An arginine sits at the centre of this site, on a helix of the ANTAR domain-containing protein from Streptomyces hirsutus, with a proline-containing loop on one side and a hydrophobic patch on the other. The binder is a nanobody, numbered sequentially along its chain. All structures and outcomes here are computed, and none has been tested at the bench.

Target sequence: MGCAAGPAVDRARGLLMAAHGCDSDTAWLILREASRLSGAPLRTVAAAVTTDADRAGPRPPEEVRKALVTALAHHLRPPRAGTDPKGADPGTPHR

Starting nanobody: DVQLVESGGGLVQPGGSLRLSCAASESISSIYLIAWYRQGPGEQRELVAVILDTGGTMYADSVKGRFTISRDNAKNMVYLLMSNLRPEDTAVYYCNRLFYTPWGQGTQVTVSS

Folding the sequences together gives this model.
Amino acid sequence: MGCAAGPAVDRARGLLMAAHGCDSDTAWLILREASRLSGAPLRTVAAAVTTDADRAGPRPPEEVRKALVTALAHHLRPPRAGTDPKGADPGTPHR
Amino acid sequence: DVQLVESGGGLVQPGGSLRLSCAASESISSIYLIAWYRQGPGEQRELVAVILDTGGTMYADSVKGRFTISRDNAKNMVYLLMSNLRPEDTAVYYCNRLFYTPWGQGTQVTVSS
């Protein structure tokens, strides 16, 4: 995770770890998924995180902000309470 | 730093409604992402709803159609209107910037008959 990530990504990971209590690998997965979902480079995603923390700089693209939210929700989701009914989606009943 | 203080929690019966408030100590017009979270006993904090500075909203699947997040930049307020509440919505609810470390005390919502 060292040299390939760069300082902006490292800082964004630290902010995610501190804000959400996730480990370094989870913070990395959040940033990588947000990059995939938005089509933006990883450093652009990381800059969106740090721009909010700094409360300064250009507004991040809306697609990047939405991708970060989606990725956070996916990786910080609690275990499903009581499991899905019958262990299946609504259209595929389990026997 | 911006202080966000949650209020409006309480005891409500299933099917009821409640509006949570998030009061900011200063202008929120430049805060790009504000969110409501919740945490049940012994559970991890779950992202519930997000509102962007542009007014766009996103919701967890478990609350879509029942919860509405809104913001009032003039009053420095963010709201979470919760409708058709269920026992599984019982949690401490927190309002925070998406990438900010200090968390408030939250506001307790209890849905019980």

Each round makes one or more substitutions in the incumbent, the best design so far, and is judged against it.

Round 1 changes Leu52 to Met in CDR2, where the leucine rests against target Glu62 and Lys66. The predicted verdict is an impaired binder. Methionine keeps those contacts and reaches the central arginine, Arg65, but its flexibility may cost more than the extra reach earns.

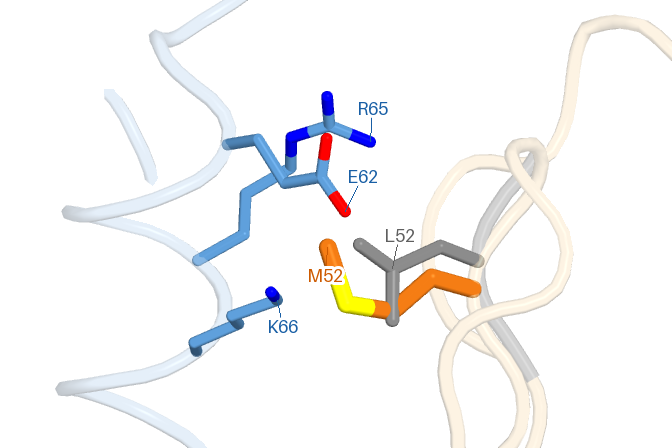
Leu52 to Met beside target Glu62, Arg65 and Lys66, with the old side chain gray, the new one orange and the target's residues blue. Only one of the repeated predictions is pictured each time, with dashes for its possible hydrogen bonds; some don't hold up in repeat predictions, and the text doesn't count them.

Round 2 combines Tyr32 to Leu, Val50 to Ile and Asp53 to Leu. In CDR1, Tyr32 lies against target Thr51, Arg59 and Pro60 and hydrogen-bonds to the Gly57 backbone. In CDR2, Val50 touches target Val69, and Asp53 forms salt bridges with target Arg59 and Arg65. The computed outcome is a large loss. The variant cannot be placed reliably, plausibly because polar anchors are gone, though no single substitution can be blamed.

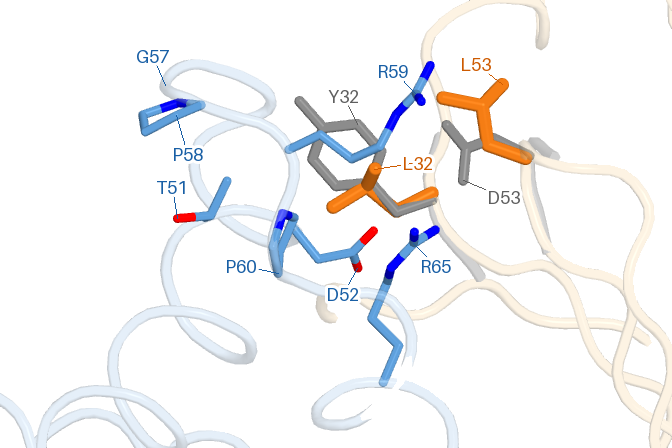
Tyr32 to Leu and Asp53 to Leu, laid onto the earlier pose, near target Gly57, Arg59, Pro60 and Arg65.

Round 3 takes Val50 to Ile alone, at the contact with target Val69. This is expected to lower affinity. Isoleucine still meets Val69, but binder Leu52 loses target Glu62 and binder Arg97 loses its hydrogen bond to the target Asp52 backbone. The added carbon may nudge the partners out of register.

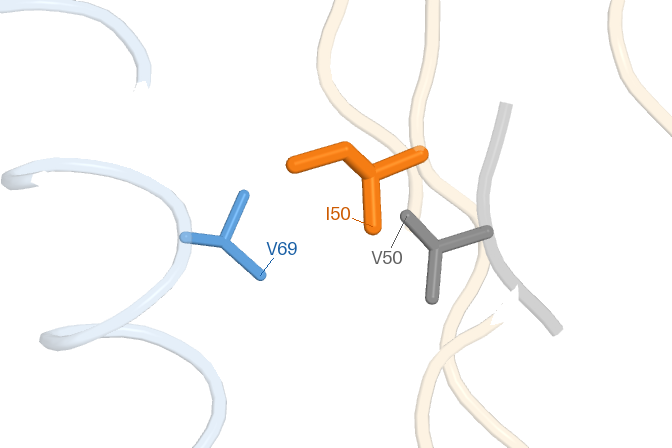
Val50 to Ile beside target Val69.

Round 4 changes Leu52 to Val, at the contact with target Glu62 and Lys66. The prediction is a severely impaired binder. Valine only grazes Arg65, and the salt bridge from binder Glu26 to target Arg55 disappears. The side chain is probably too short to reach the helix properly.

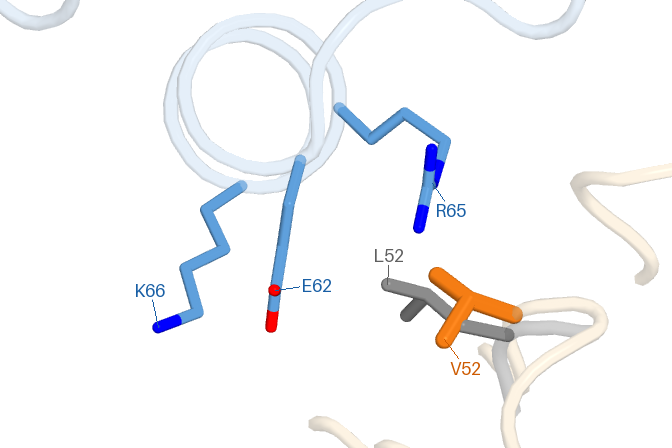
Leu52 to Val with target Glu62, Arg65 and Lys66.

Round 5 changes Tyr32 to Glu, replacing the ring that lies along the target's Gly57 to Pro60 loop. The modelled outcome is a loss. Glutamate makes salt bridges with target Arg59 and Arg65, but gives up Thr51 and the Gly57 hydrogen bond and comes close to the target's acidic Asp52. That repulsion and the missing ring seem to outweigh the new charge pairs.

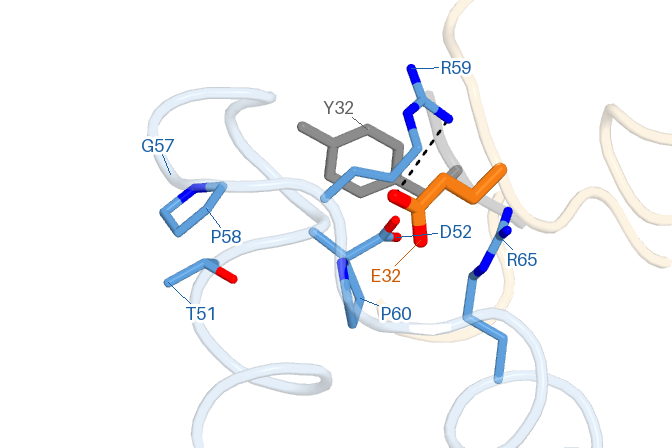
Tyr32 to Glu among target Thr51, Asp52, Gly57, Arg59, Pro60 and Arg65.

Round 6 changes Thr54 to Ile, at a CDR2 position that only brushes target Arg59, Glu62 and Arg65. Affinity is expected to fall. Isoleucine settles against Glu62 while binder Leu52 loses it, so the contact merely changes hands, and a hydrophobic group may suit these charged surroundings poorly.

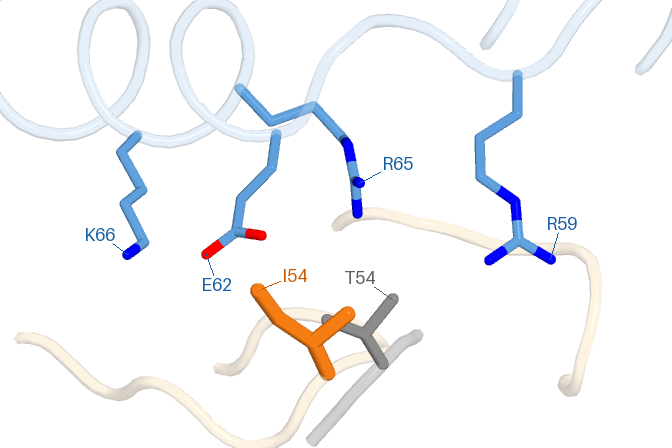
Thr54 to Ile near target Arg59, Glu62 and Arg65.

Round 7 changes Asp53 to Tyr, replacing the binder's partner for target Arg59 and Arg65. The computed verdict is a severely impaired binder. No dependable pose emerges. A bulky, neutral ring cannot balance the arginines' charge, which suggests that the salt bridges anchor the complex.

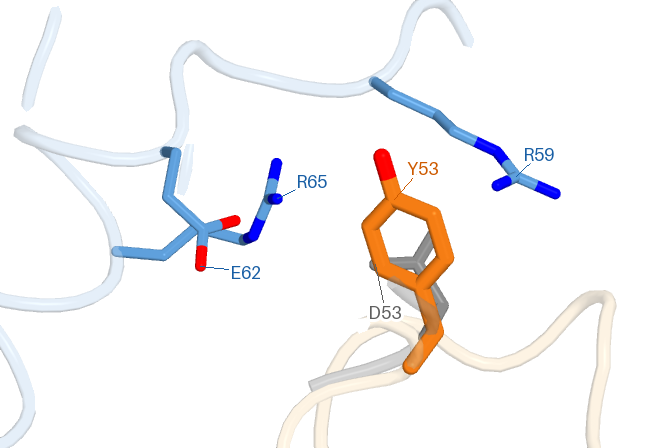
Asp53 to Tyr facing target Arg59, Glu62 and Arg65.

Round 8 changes Phe99 to Leu in CDR3, where the ring sits among target Leu16, Val49, Asp52 and Leu68. The predicted outcome is a loss. Leucine drops Leu68, keeps the rest and adds a backbone hydrogen bond to Asp52, while binder Leu33 slips off target Arg65. The binder may sit a little differently, but the contacts do not settle the cause.

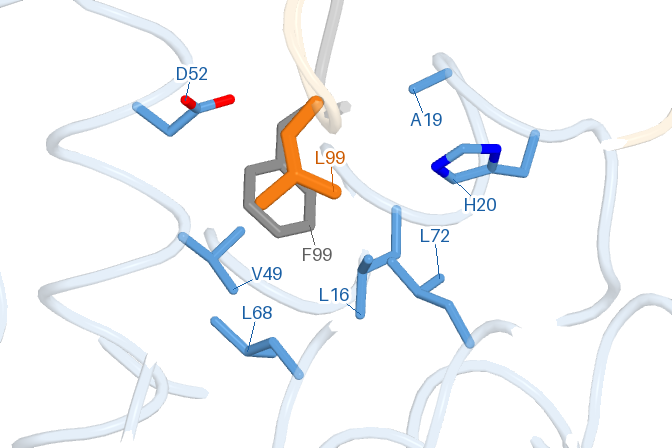
Phe99 to Leu among target Leu16, Val49, Asp52 and Leu68.

Round 9 combines Leu33 to Ser, Asp53 to Asn and Phe99 to His. Leu33 in CDR1 leans on target Arg65, Asp53 pairs with both arginines, and Phe99 occupies the patch around target Leu16. Affinity is expected to drop sharply. The binding mode becomes uncertain. Losing the charge at binder position 53 is a likely contributor, but it is not isolated here.

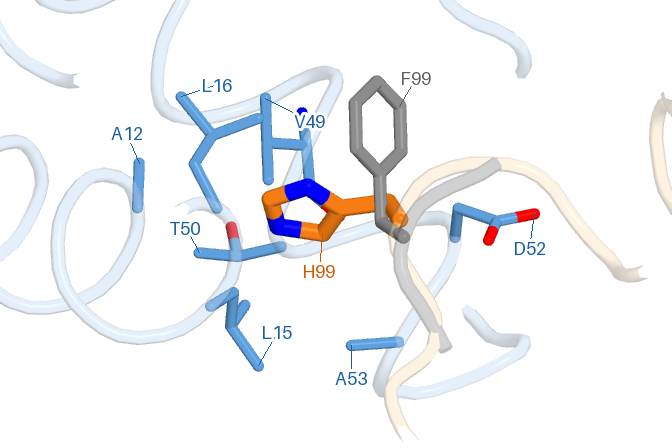
Phe99 to His, laid onto the earlier pose, near target Leu16, Val49 and Asp52.

Round 10 combines Leu52 to Trp, Phe99 to Asn and Tyr100 to Ile. Leu52 touches target Glu62 and Lys66, Phe99 sits in the hydrophobic patch, and Tyr100 skims target Ala19. The modelled verdict is a severely impaired binder. With no trustworthy pose, crowding by tryptophan and a polar amide in the patch remain guesses.

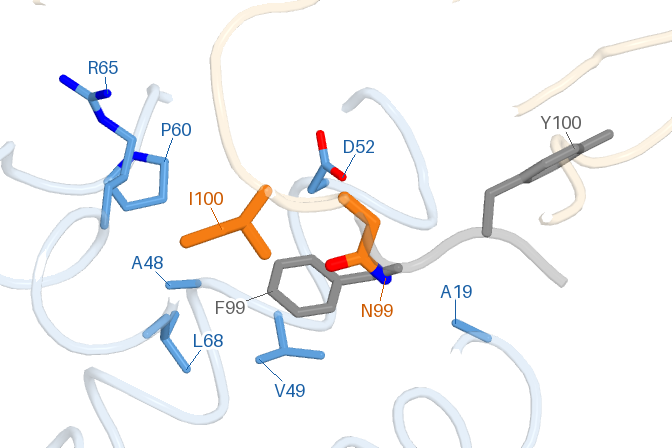
Phe99 to Asn and Tyr100 to Ile near target Ala19, Val49, Asp52 and Leu68.

Round 11 combines Tyr32 to Trp, Arg97 to Lys and Leu98 to Val. Tyr32 lines the target loop. In CDR3, Arg97 bonds to the target Asp52 backbone and lies against Arg55 despite their like charge, while Leu98 touches target Leu72 and bonds through its backbone to His20. The computed outcome is a loss. Tryptophan bonds to Asp52 instead of Gly57, lysine makes only glancing contact, and valine misses Leu72. The binder's Glu26 salt bridge also goes, so the cost may be shared.

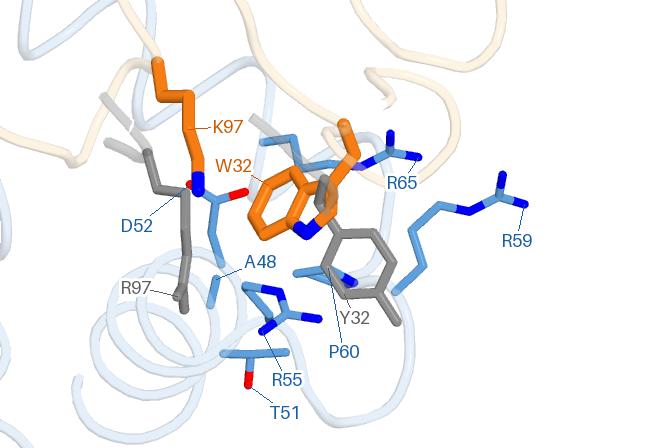
Tyr32 to Trp and Arg97 to Lys near target Asp52, Arg55, Pro60 and Arg65.

Round 12 combines Leu98 to Ile, Tyr100 to Glu and Thr101 to Asn. The old residues respectively touch target Leu72, skim Ala19, and rest on Ala18 and Ala19. This set is expected to lower affinity. Isoleucine keeps the His20 bond but loses Leu72, glutamate hardly reaches target Ala53, and asparagine finds no stable partner. Thinner hydrophobic contact along CDR3 is a plausible cause.

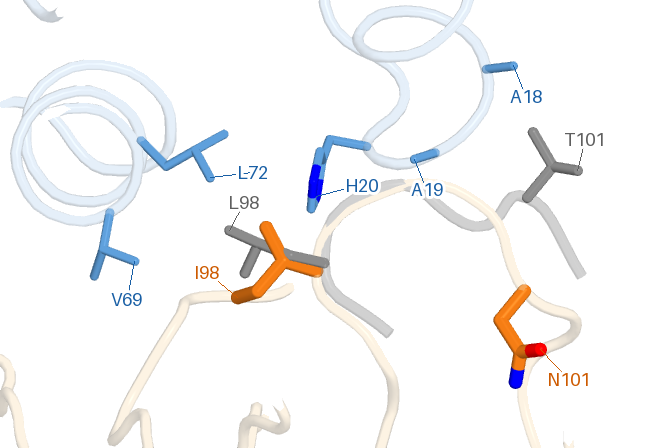
Leu98 to Ile and Thr101 to Asn near target Ala18, Ala19, His20 and Leu72.

Round 13 combines Leu33 to Gln, Met58 to Gln and Tyr100 to Gly. Leu33 leans on target Arg65, Met58 in CDR2 lies against target Lys66 and Val69, and Tyr100 skims Ala19. The predicted verdict is a greatly improved binder, and all three are carried forward. Both glutamines keep the old contacts while adding hydrogen bonds, Gln33 to target Asp52 and Gln58 to target Thr70. Glycine makes little contact, and binder Tyr32 gains Pro58 and hydrogen bonds with Arg59 and Arg65. Amides probably suit these partly polar spots, though the credit belongs to the set.

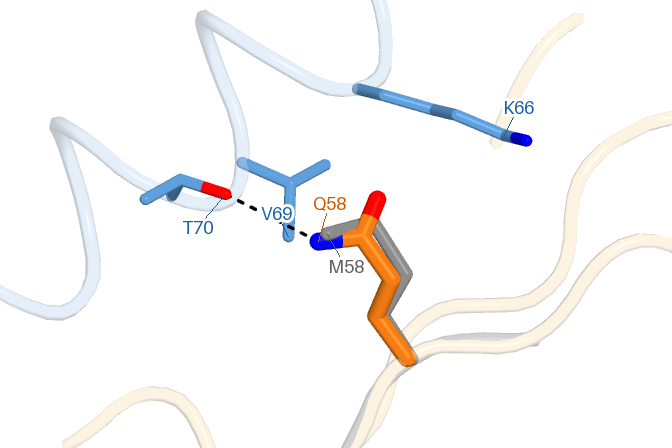
Met58 to Gln beside target Lys66, Val69 and Thr70.

Round 14 tries Tyr32 to Trp alone, with the tyrosine now bonded to the backbones of target Gly57 and Arg59. The modelled outcome is a loss. Tryptophan keeps the packing and adds target Asp52, but forfeits both bonds to the loop. Those bonds, likely made by the tyrosine hydroxyl, appear to matter more than ring size.

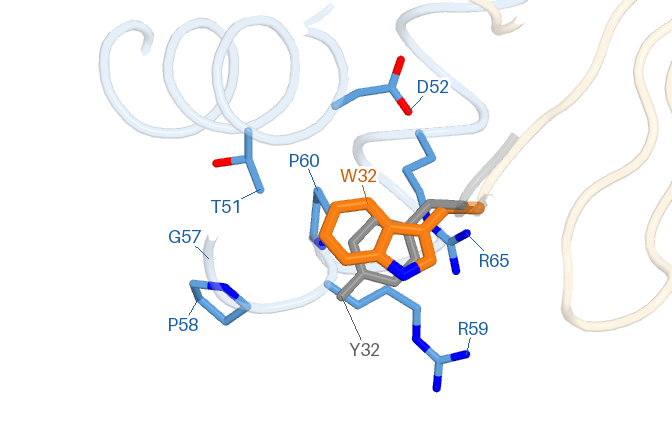
Tyr32 to Trp along target Gly57, Pro58, Arg59 and Pro60.

Round 15 changes Leu98 to Phe. The leucine now touches target Val69 and Leu72 and bonds through its backbone to His20 and Asp52. Affinity is expected to fall steeply. The ring adds target Leu68, but the Asp52 bond breaks and binder Phe99 loses Leu72. The extra bulk probably displaces the CDR3 backbone.

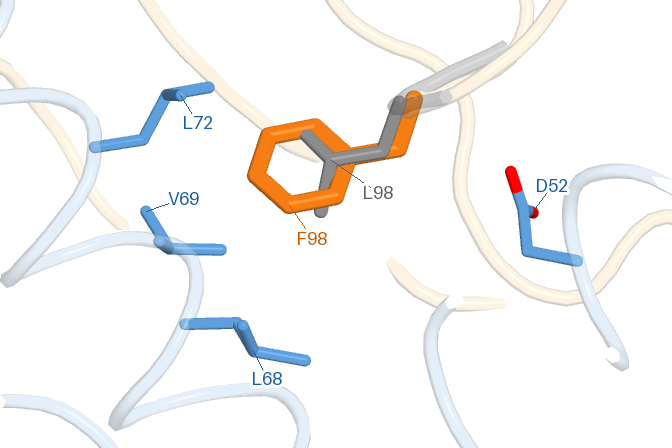
Leu98 to Phe among target Asp52, Leu68, Val69 and Leu72.

Round 16 changes Leu52 to Phe, where the leucine now touches only target Glu62. The computed verdict is an improved binder, which becomes the incumbent. The ring spans target Arg65, Lys66 and Val69. Binder Leu47 gains target Leu72, although Gln33 no longer leans on Arg65. A rigid, flat ring seems to cover the valine and the aliphatic stems of the basic residues better than the nonaromatic side chains do.

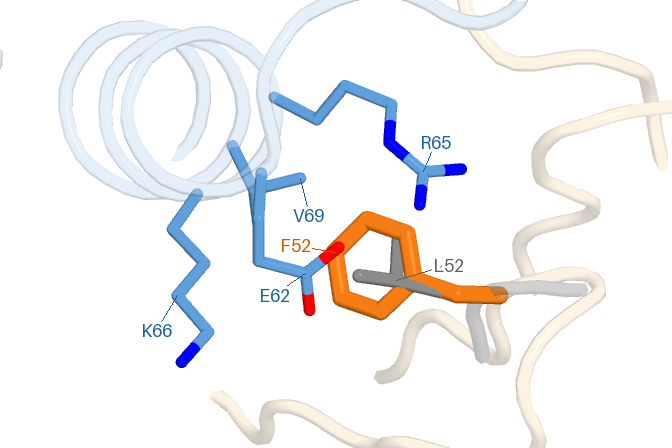
Leu52 to Phe against target Glu62, Arg65, Lys66 and Val69.

Round 17 changes Phe99 to Ala. The old residue contacts target Leu16, Val49, Asp52, Ala53, Leu68 and Leu72, with a backbone bond to Asp52. The predicted outcome is a gain, and the alanine stays. It keeps just that bond and Ala53, while binder Leu98 now presses against target Asp52 and Leu68. Removing the ring may let its neighbor seat more deeply. Leucine in round 8 perhaps freed too little room, though that was a different background.

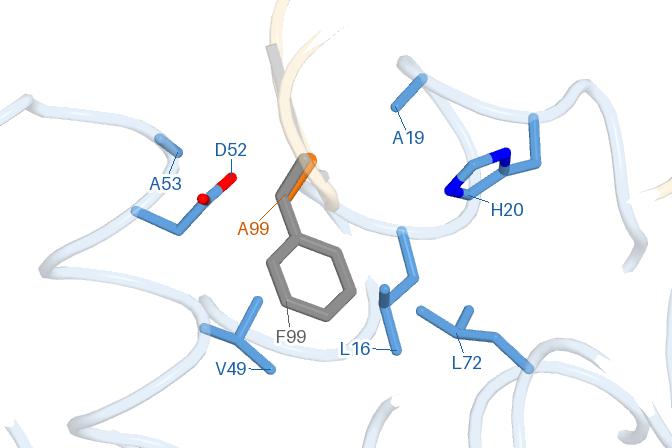
Phe99 to Ala near target Leu16, Val49, Asp52 and Ala53.

Round 18 changes Phe52 to Tyr, at the ring spanning target Arg65, Lys66 and Val69. This is expected to leave affinity about intact, and the incumbent keeps phenylalanine. Tyrosine holds Arg65 and Val69 but loses Lys66. Its hydroxyl finds no target partner, so the ring probably does the work.

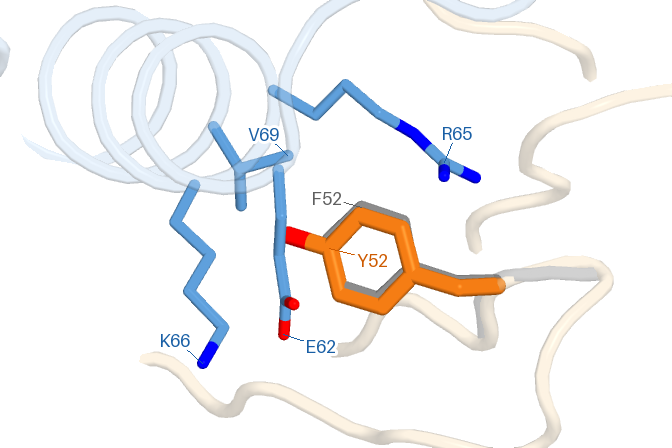
Phe52 to Tyr with target Arg65, Lys66 and Val69.

Round 19 changes Gly100 to Leu, where the glycine lies just within reach of target Ala19 and Asp52. The modelled verdict is an impaired binder. Leucine only grazes target Ala19 and Ala53, so the contacts explain little. Glycine may allow a backbone shape that suits CDR3.

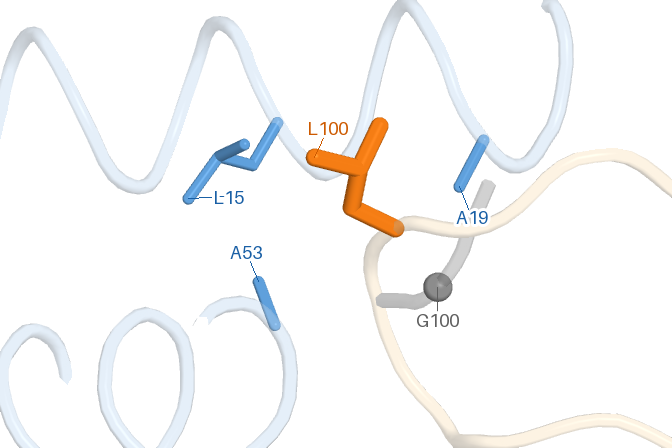
Gly100 to Leu near target Leu15, Ala19 and Ala53.

The best design overall comes from round 17 and carries Leu33 to Gln, Leu52 to Phe, Met58 to Gln, Phe99 to Ala and Tyr100 to Gly. Its interface is modelled with confidence, and it is predicted to bind far better than the starting nanobody.

Final nanobody: DVQLVESGGGLVQPGGSLRLSCAASESISSIYQIAWYRQGPGEQRELVAVIFDTGGTQYADSVKGRFTISRDNAKNMVYLLMSNLRPEDTAVYYCNRLAGTPWGQGTQVTVSS

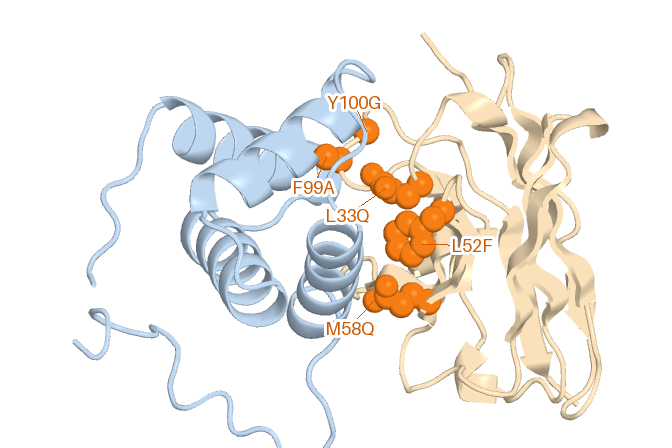
The final complex, with the target pale blue, the binder pale orange and the side chains that differ from the start as orange spheres.

Against this target, the predictions favor an aspartate at binder position 53 to pair with target Arg59 and Arg65, and a tyrosine at 32 to bond to the target loop. Along the target's Arg65 to Thr70 stretch, they favor phenylalanine or tyrosine at binder position 52 and a compact valine at 50. Glutamines at 33 and 58 supply hydrogen bonds, though they are supported only as a set with Gly100. In CDR3, the preference is for Leu98 in the hydrophobic patch, followed by small residues at 99 and 100, with the backbone bonded to target His20 and Asp52.

The predictions argue against removing the charge at binder position 53, shortening 52, putting glutamate or tryptophan at 32, or adding bulk at 50, 54, 98 or 100. Extra contacts tend not to pay when they cost existing hydrogen bonds.